# Designing a nanobody against Trichuris POP5

An arginine stands out on one strand of the Trichuris ribonuclease P/MRP protein subunit POP5, offering a binder both a positive charge and a long side chain to lean on. All structures and binding outcomes here are computed, not measured.

The target sequence: MVKVKFRYMLYQLLADPVDAKLDCNSIDIFRAISAAIRANFGEYGLGRCRHSLSVKVHDASTKVVVVRVEHKCARFLSVSIPFVNQIGRCAVTMKCIYVGGSMRSCAKAAIRYHREELTIRLPRSTPSDGKRLLQVLHNCSVK

The starting nanobody: EVQLVESGGGVVQPGGSLRLSCVASRILADWTTMAWYRQTPGNQRDWLATIGQFGITDYADSVKGRFTVSRDNAKNTVYLQMNSLRPEDTALYYCRDEDDDYWGQGTLVTVSS

Here is the predicted structure of the unmutated complex.
Amino acid sequence: MVKVKFRYMLYQLLADPVDAKLDCNSIDIFRAISAAIRANFGEYGLGRCRHSLSVKVHDASTKVVVVRVEHKCARFLSVSIPFVNQIGRCAVTMKCIYVGGSMRSCAKAAIRYHREELTIRLPRSTPSDGKRLLQVLHNCSVK
Amino acid sequence: EVQLVESGGGVVQPGGSLRLSCVASRILADWTTMAWYRQTPGNQRDWLATIGQFGITDYADSVKGRFTVSRDNAKNTVYLQMNSLRPEDTALYYCRDEDDDYWGQGTLVTVSS
Repeated sequence: MVKVKFRYMLYQLLADPVDAKLDCNSIDIFRAISAAIRANFGEYGLGRCRHSLSVKVHDASTKVVVVRVEHKCARFLSVSIPFVNQIGRCAVTMKCIYVGGSMRSCAKAAIRYHREELTIRLPRSTPSDGKRLLQVLHNCSVK
Repeated sequence: EVQLVESGGGVVQPGGSLRLSCVASRILADWTTMAWYRQTPGNQRDWLATIGQFGITDYADSVKGRFTVSRDNAKNTVYLQMNSLRPEDTALYYCRDEDDDYWGQGTLVTVSS
């Protein structure tokens, strides 16, 4: 049997308070998601999907992350991730931006998302914040 | 693009051991899922083992307990340790990047007396 089909989910981490620094790394995010799956579906649900669960910090400065699982396990994540309220020591929630079938489509979605955020935020930002937002857009290219 | 090169195949007697290596042409990020497959003539490639982030693994029932997959991200390398080899393990062994669907060219393992 060939294991070929994955589901990639793009998330924005949102701090509480909104201006708090997020020091979460990929293992902290992985653990928080795993704990949420265990809470909602038990050890059975976690056991079915943990081997295909993967977390990448796509852009550390904006805290955009990609979560990947086998497509048949995607429901465990979509149900559970809304219940994540802490990653490591950080109070944080995860906002779904995009769901797709490849890392490449997630990278494109991240660029589109940040452009939309920049369009809203750039006119209101300080010069240093504007420069930072433009740098983020530059850095969102992925291989 | 990623290129994957398998090595370590050869001829071994039943009950013997081999360690296969798969070297990636660029940095193998820890979040990437890598897998081993094998193929006999006229058949589909059969999944054997997967290694994902943080060393979390999964195995096909046919190799569980005998094969161990591991990775060394600093060396861009994935390994398959094969113990207690049987004649039915004779096959061309492939490494695959599950995320981007890249395959190596394979390394031949022959288990015979």

Numbering is sequential along each chain, with no antibody scheme. That arginine is target Arg68, initially paired with binder Asp99 and Thr33. Each round modifies the incumbent, the best design so far.

## Ile56Tyr

Binder Ile56, in CDR2, rests against target Phe30, Arg50 and His51. Is the interaction likely to be reinforced by Ile56Tyr?

Yes, likely reinforced, and the variant becomes the incumbent. Tyrosine keeps the same partners, and its broad ring may suit their flat side-chain groups better.

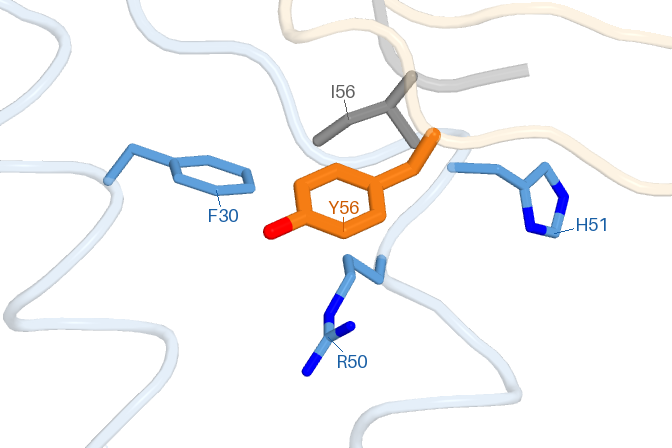
Ile56Tyr beside Phe30, Arg50 and His51, with the old side chain gray, the new one orange and target residues blue. The close-ups each come from a single predicted structure, whose polar contacts are dashed; the text goes by what most predictions agree on, which may be fewer bonds.

## Thr33Asn/Asp58Leu

Binder Thr33, in CDR1, hydrogen-bonds to target Arg68, while CDR2's Asp58 contacts His51. Does Thr33Asn/Asp58Leu represent an improvement in binding?

No, a large predicted regression. No reliable binding arrangement emerges, and the two substitutions' effects cannot be separated.

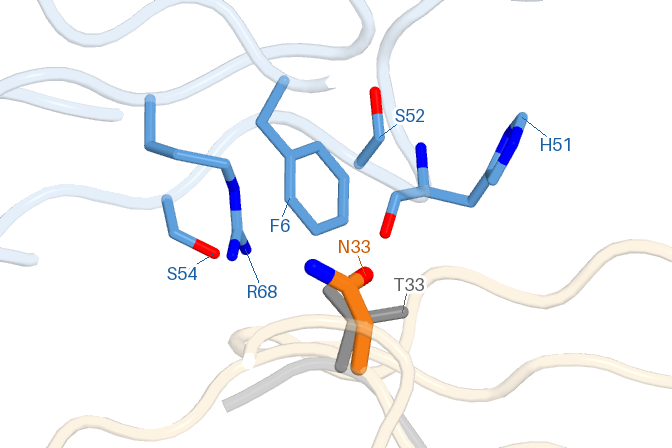
Thr33Asn, laid onto the earlier pose, near target Phe6, His51 and Arg68.

## Gln53Leu

CDR2's Gln53 lies against target Ser54 and hydrogen-bonds to Val55's backbone. How would binding shift with Gln53Leu?

It would likely weaken sharply, and the binder's placement becomes uncertain. Leucine cannot make that hydrogen bond, which suggests the target's backbone needs a polar partner here.

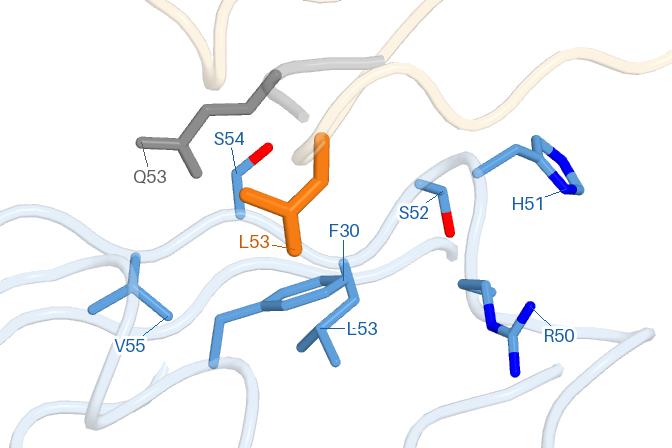
Gln53Leu, laid onto the earlier pose, near target Ser54 and Val55.

## Thr57Leu

CDR2's Thr57 only grazes target His51. Is Thr57Leu expected to increase affinity?

No; a large decrease is expected, with no dependable pose. So slight a contact cannot explain this; perhaps threonine's compact, beta-branched side chain supports the loop's shape.

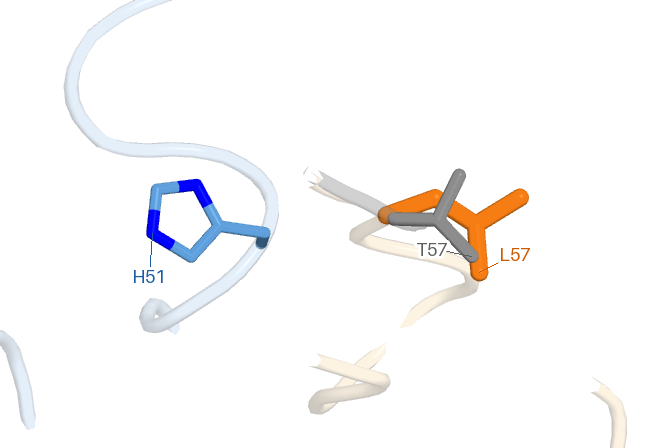
Thr57Leu, laid onto the earlier pose, near target His51.

## Thr33His/Tyr56Phe

Binder Thr33 bonds to target Arg68, and Tyr56 meets Phe30, Arg50 and His51. Is Thr33His/Tyr56Phe likely to reinforce the interaction?

No, it is likely undermined badly, and the model cannot place the binder confidently. Histidine's bulk, the missing tyrosine hydroxyl or both could be responsible.

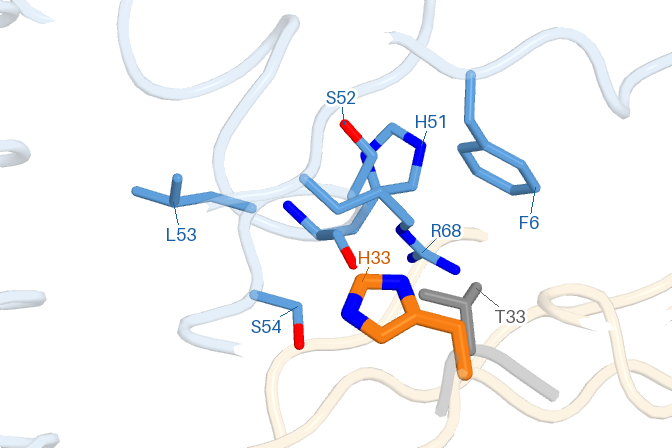
Thr33His near target Phe6, His51 and Arg68.

## Thr33Leu

Binder Thr33 still offers its hydroxyl to target Arg68. Does Thr33Leu improve binding?

Yes, an improvement is predicted, and it carries forward. Leucine settles against target Phe6 and Ser52, and this nonpolar packing apparently outweighs the lost bond. Elsewhere, binder Asp99 gains a hydrogen bond to target Tyr8, while Phe54 leaves target Ser26.

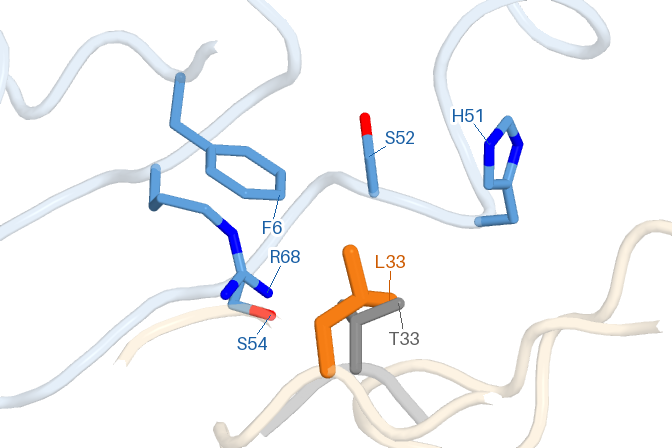
Thr33Leu near target Phe6, Ser52 and Arg68.

## Gly52Ile/Glu98Asn

CDR2's Gly52 brushes target His51, and CDR3's Glu98 rests on Phe6. How would Gly52Ile/Glu98Asn shift binding?

It would likely weaken greatly. Ile52 reaches target His51 and Ser52, but Asn98 only skims Lys3, Val4 and Phe6. Binder Trp31 loses its backbone bond to Ser54, and Arg45 leaves Met1. Crowding at 52 or the lost charge at 98 may contribute.

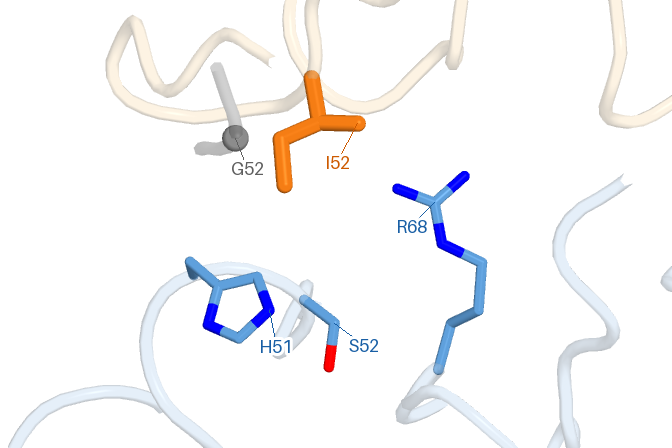
Gly52Ile near target His51, Ser52 and Arg68.

## Thr50Tyr/Asp58Lys

In CDR2, Thr50 scarcely reaches target His51, while Asp58 lies against it. Is Thr50Tyr/Asp58Lys expected to increase affinity?

Yes, an increase is expected, and both substitutions join the incumbent. Tyr50 spans target Val4 and His51, and binder Leu33 now meets His51 too. Lys58 keeps its His51 contact but nears the like-charged Lys72. Extra packing plausibly outweighs that repulsion, though neither substitution is tested alone.

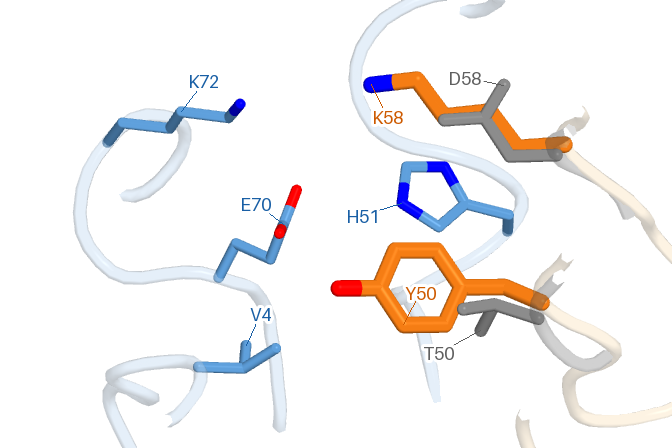
Thr50Tyr/Asp58Lys near target Val4, His51, Glu70 and Lys72.

## Leu33Ile/Phe54Arg

Binder Leu33 contacts target Phe6 and His51, while CDR2's Phe54 sits against helix residues Ile27 and Phe30. Is Leu33Ile/Phe54Arg likely to reinforce the interaction?

No, it is likely undermined severely. The binder shifts, Ile33 meets Phe6 and Arg68, and Arg54 lands near target Arg50. Binder Gln53 trades its Val55 backbone bond for one to Leu53. Exchanging aromatic packing for repulsion is a plausible cause, but isoleucine may share responsibility.

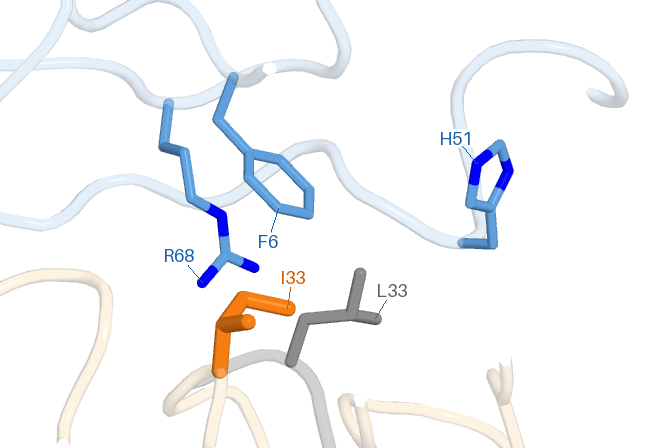
Leu33Ile near target Phe6, His51 and Arg68.

## Thr57Val/Lys58Arg

Binder Thr57 grazes target His51, and Lys58 rests on it, near Lys72. Does Thr57Val/Lys58Arg improve binding?

No; predicted binding is neither better nor worse, so the incumbent stays. Both His51 contacts persist, and Arg58 has a different positive neighbor, target Arg48. Valine retains threonine's branching, possibly explaining why it seems tolerated where leucine is not.

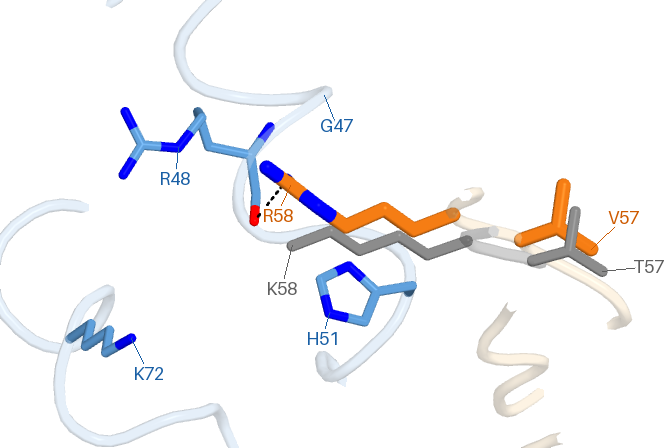
Thr57Val/Lys58Arg near target Arg48, His51 and Lys72.

## Thr57Asn/Arg96Gly

Binder Thr57 brushes target His51, and CDR3's Arg96 lightly touches Val2 and Lys3. How would Thr57Asn/Arg96Gly shift binding?

It would likely weaken drastically, leaving no trustworthy pose. These faint contacts do not explain the loss; either substitution might disturb the nanobody's own structure.

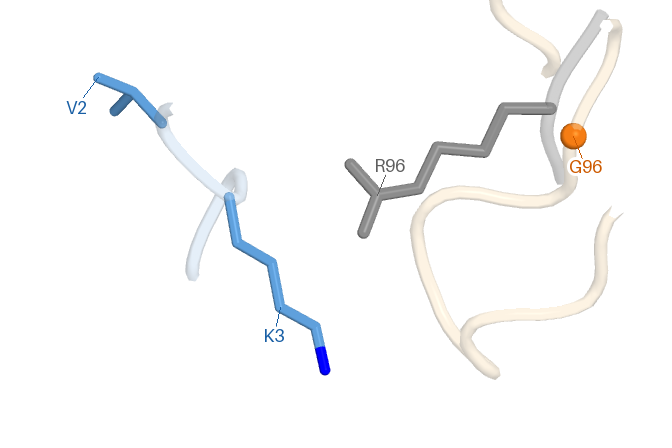
Arg96Gly near target Val2 and Lys3.

## Leu33Asn

Binder Leu33 lies against target Phe6 and His51. Is Leu33Asn expected to increase affinity?

No; a steep decrease is expected, and the complex cannot be modelled with confidence. Asparagine is close to leucine in shape but polar, so it probably makes a poor neighbor for Phe6.

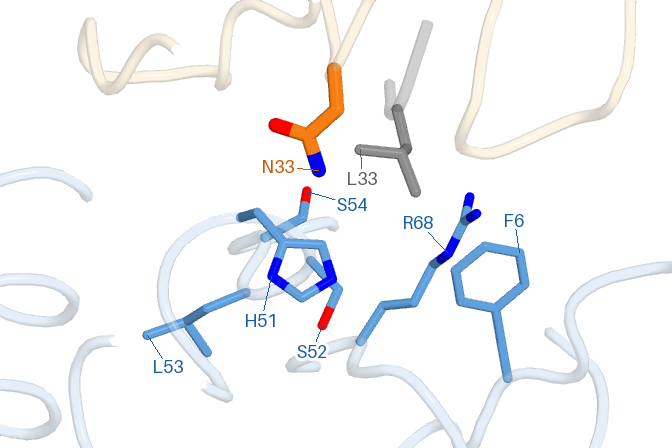
Leu33Asn near target Phe6, His51 and Arg68.

## Ala29Ser/Phe54Tyr

CDR1's Ala29 has no consistent target contact, while binder Phe54 meets target Ile27 and Phe30. Is Ala29Ser/Phe54Tyr likely to reinforce the interaction?

Yes, likely reinforced, and both are kept. Ser29 also lacks a steady partner, and Tyr54 retains only Phe30. The pose moves: binder Trp31 gains Val55, Leu33 gains Arg68, and framework Asp46 gains Met1. Meanwhile, Leu33 and Tyr50 leave His51, and Tyr56 leaves Phe30. The benefit may come from this reseating, which cannot be assigned to either substitution.

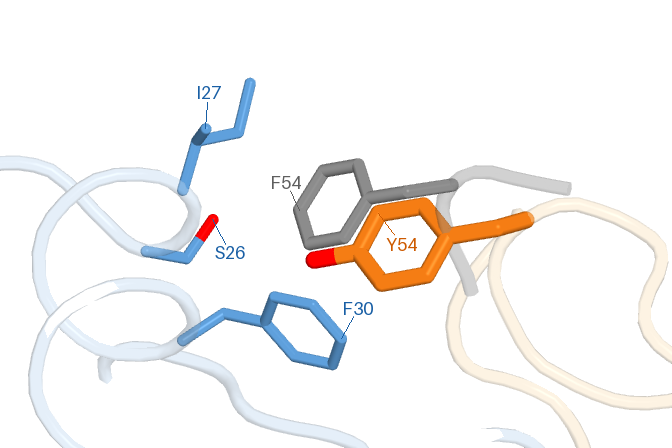
Phe54Tyr near target Ser26, Ile27 and Phe30.

## Thr32His

CDR1's Thr32 makes marginal contact with target Arg68. Does Thr32His improve binding?

No, a regression is predicted. Histidine engages Arg68 no more closely; binder Tyr54 gains Ile27, while Tyr50 loses Val4. These changes offer no clear explanation.

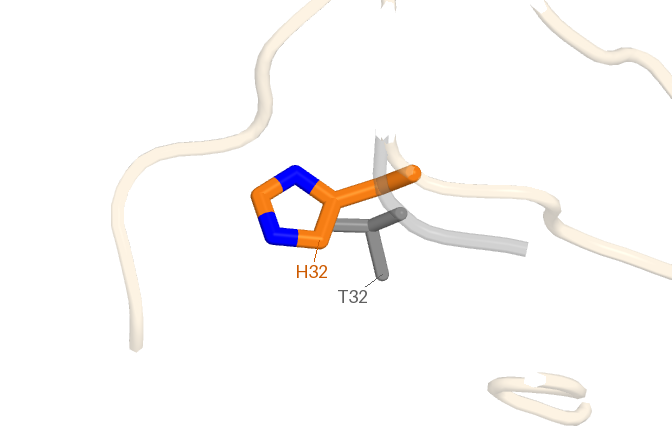
Thr32His, with no target residue close enough to be drawn.

## Thr32Val/Tyr56Met

Binder Thr32 skims target Arg68, and Tyr56 rests on His51. How would Thr32Val/Tyr56Met shift binding?

It would likely weaken substantially. In a shifted pose, Met56 keeps His51 and Val32 grazes target Lys56. Binder Asp99 gains a salt bridge to Lys56, but Trp31 loses its packing against Val66 and Arg68 and its backbone bond to Arg68. Dislodging that tryptophan probably costs more than the bridge returns, whichever substitution causes it.

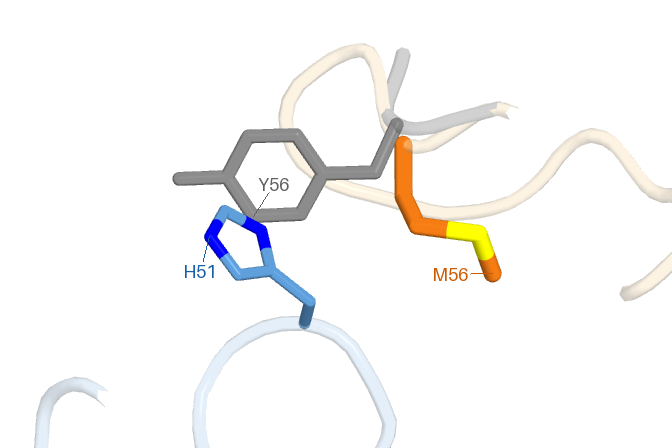
Tyr56Met near target His51, with the old binder laid onto the new pose.

## Leu33Ile/Asp100Trp

Binder Leu33 contacts target Phe6 and Arg68, and CDR3's Asp100 forms a backbone hydrogen bond with Arg104. Is Leu33Ile/Asp100Trp expected to increase affinity?

No; a decrease is expected. Ile33 keeps both partners, and Trp100 preserves the bond while adding packing against Met103, Arg104 and Ala107. However, binder Trp31 and Gln53 both lose Val55, with Gln53 bonding to Ser54 instead. Those losses, or removing an acid near Arg104, may outweigh the added surface.

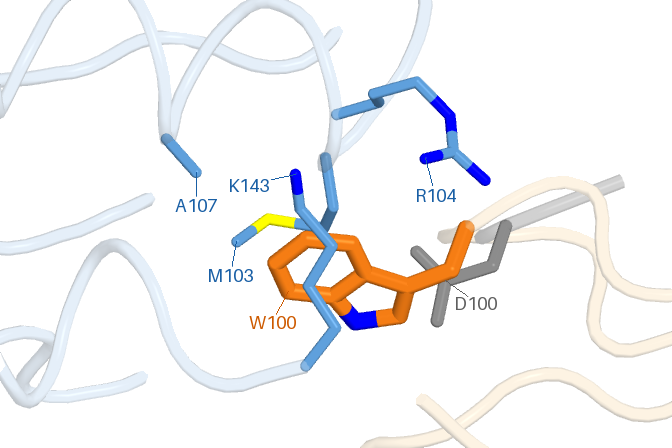
Asp100Trp near target Met103, Arg104 and Ala107.

## What the target wants

The best design is Ala29Ser/Thr33Leu/Thr50Tyr/Phe54Tyr/Ile56Tyr/Asp58Lys, predicted to bind far better than the start, with a confidently modelled interface.

Its sequence: EVQLVESGGGVVQPGGSLRLSCVASRILSDWTLMAWYRQTPGNQRDWLAYIGQYGYTKYADSVKGRFTVSRDNAKNTVYLQMNSLRPEDTALYYCRDEDDDYWGQGTLVTVSS

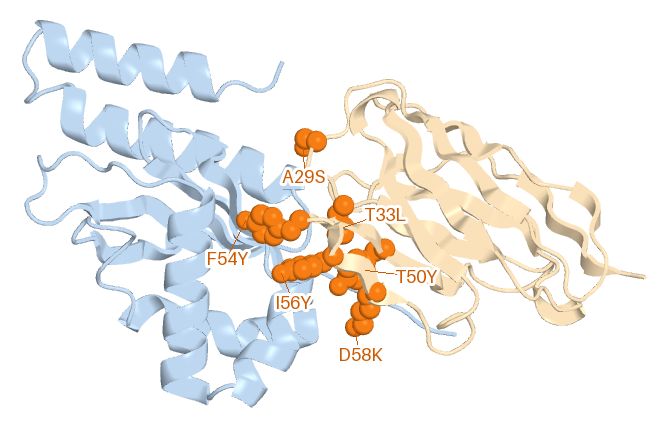
The final complex, target pale blue and binder pale orange, with side chains that differ from the start as orange spheres.

The predictions favor broad packing on the target's strands. Binder Trp31 covers target Tyr8, Ser54 to Lys56, Val66 and Arg68, while leucine at 33 meets Phe6 and Arg68. Tyr50 lies over Val4 and Phe6 and hydrogen-bonds to Glu70. Aromatic rings at 54 and 56 suit target Phe30 and His51, and framework Gln44, Asp46 and Trp47 hold the target's N-terminus.

Polar groups are favored where they have definite partners: Gln53 bonds to the target's Val55 backbone, Asp99 to Tyr8 and Arg68, and Lys58 forms a salt bridge with Glu70. Position 57 appears to prefer a small, beta-branched side chain.

The predictions most clearly disfavor asparagine at 33, leucine at 53 or 57, and histidine at 32. Paired substitutions also caution, less firmly, against bulk at 52, positive charge at 54, and new contacts gained at the expense of Trp31 or Gln53.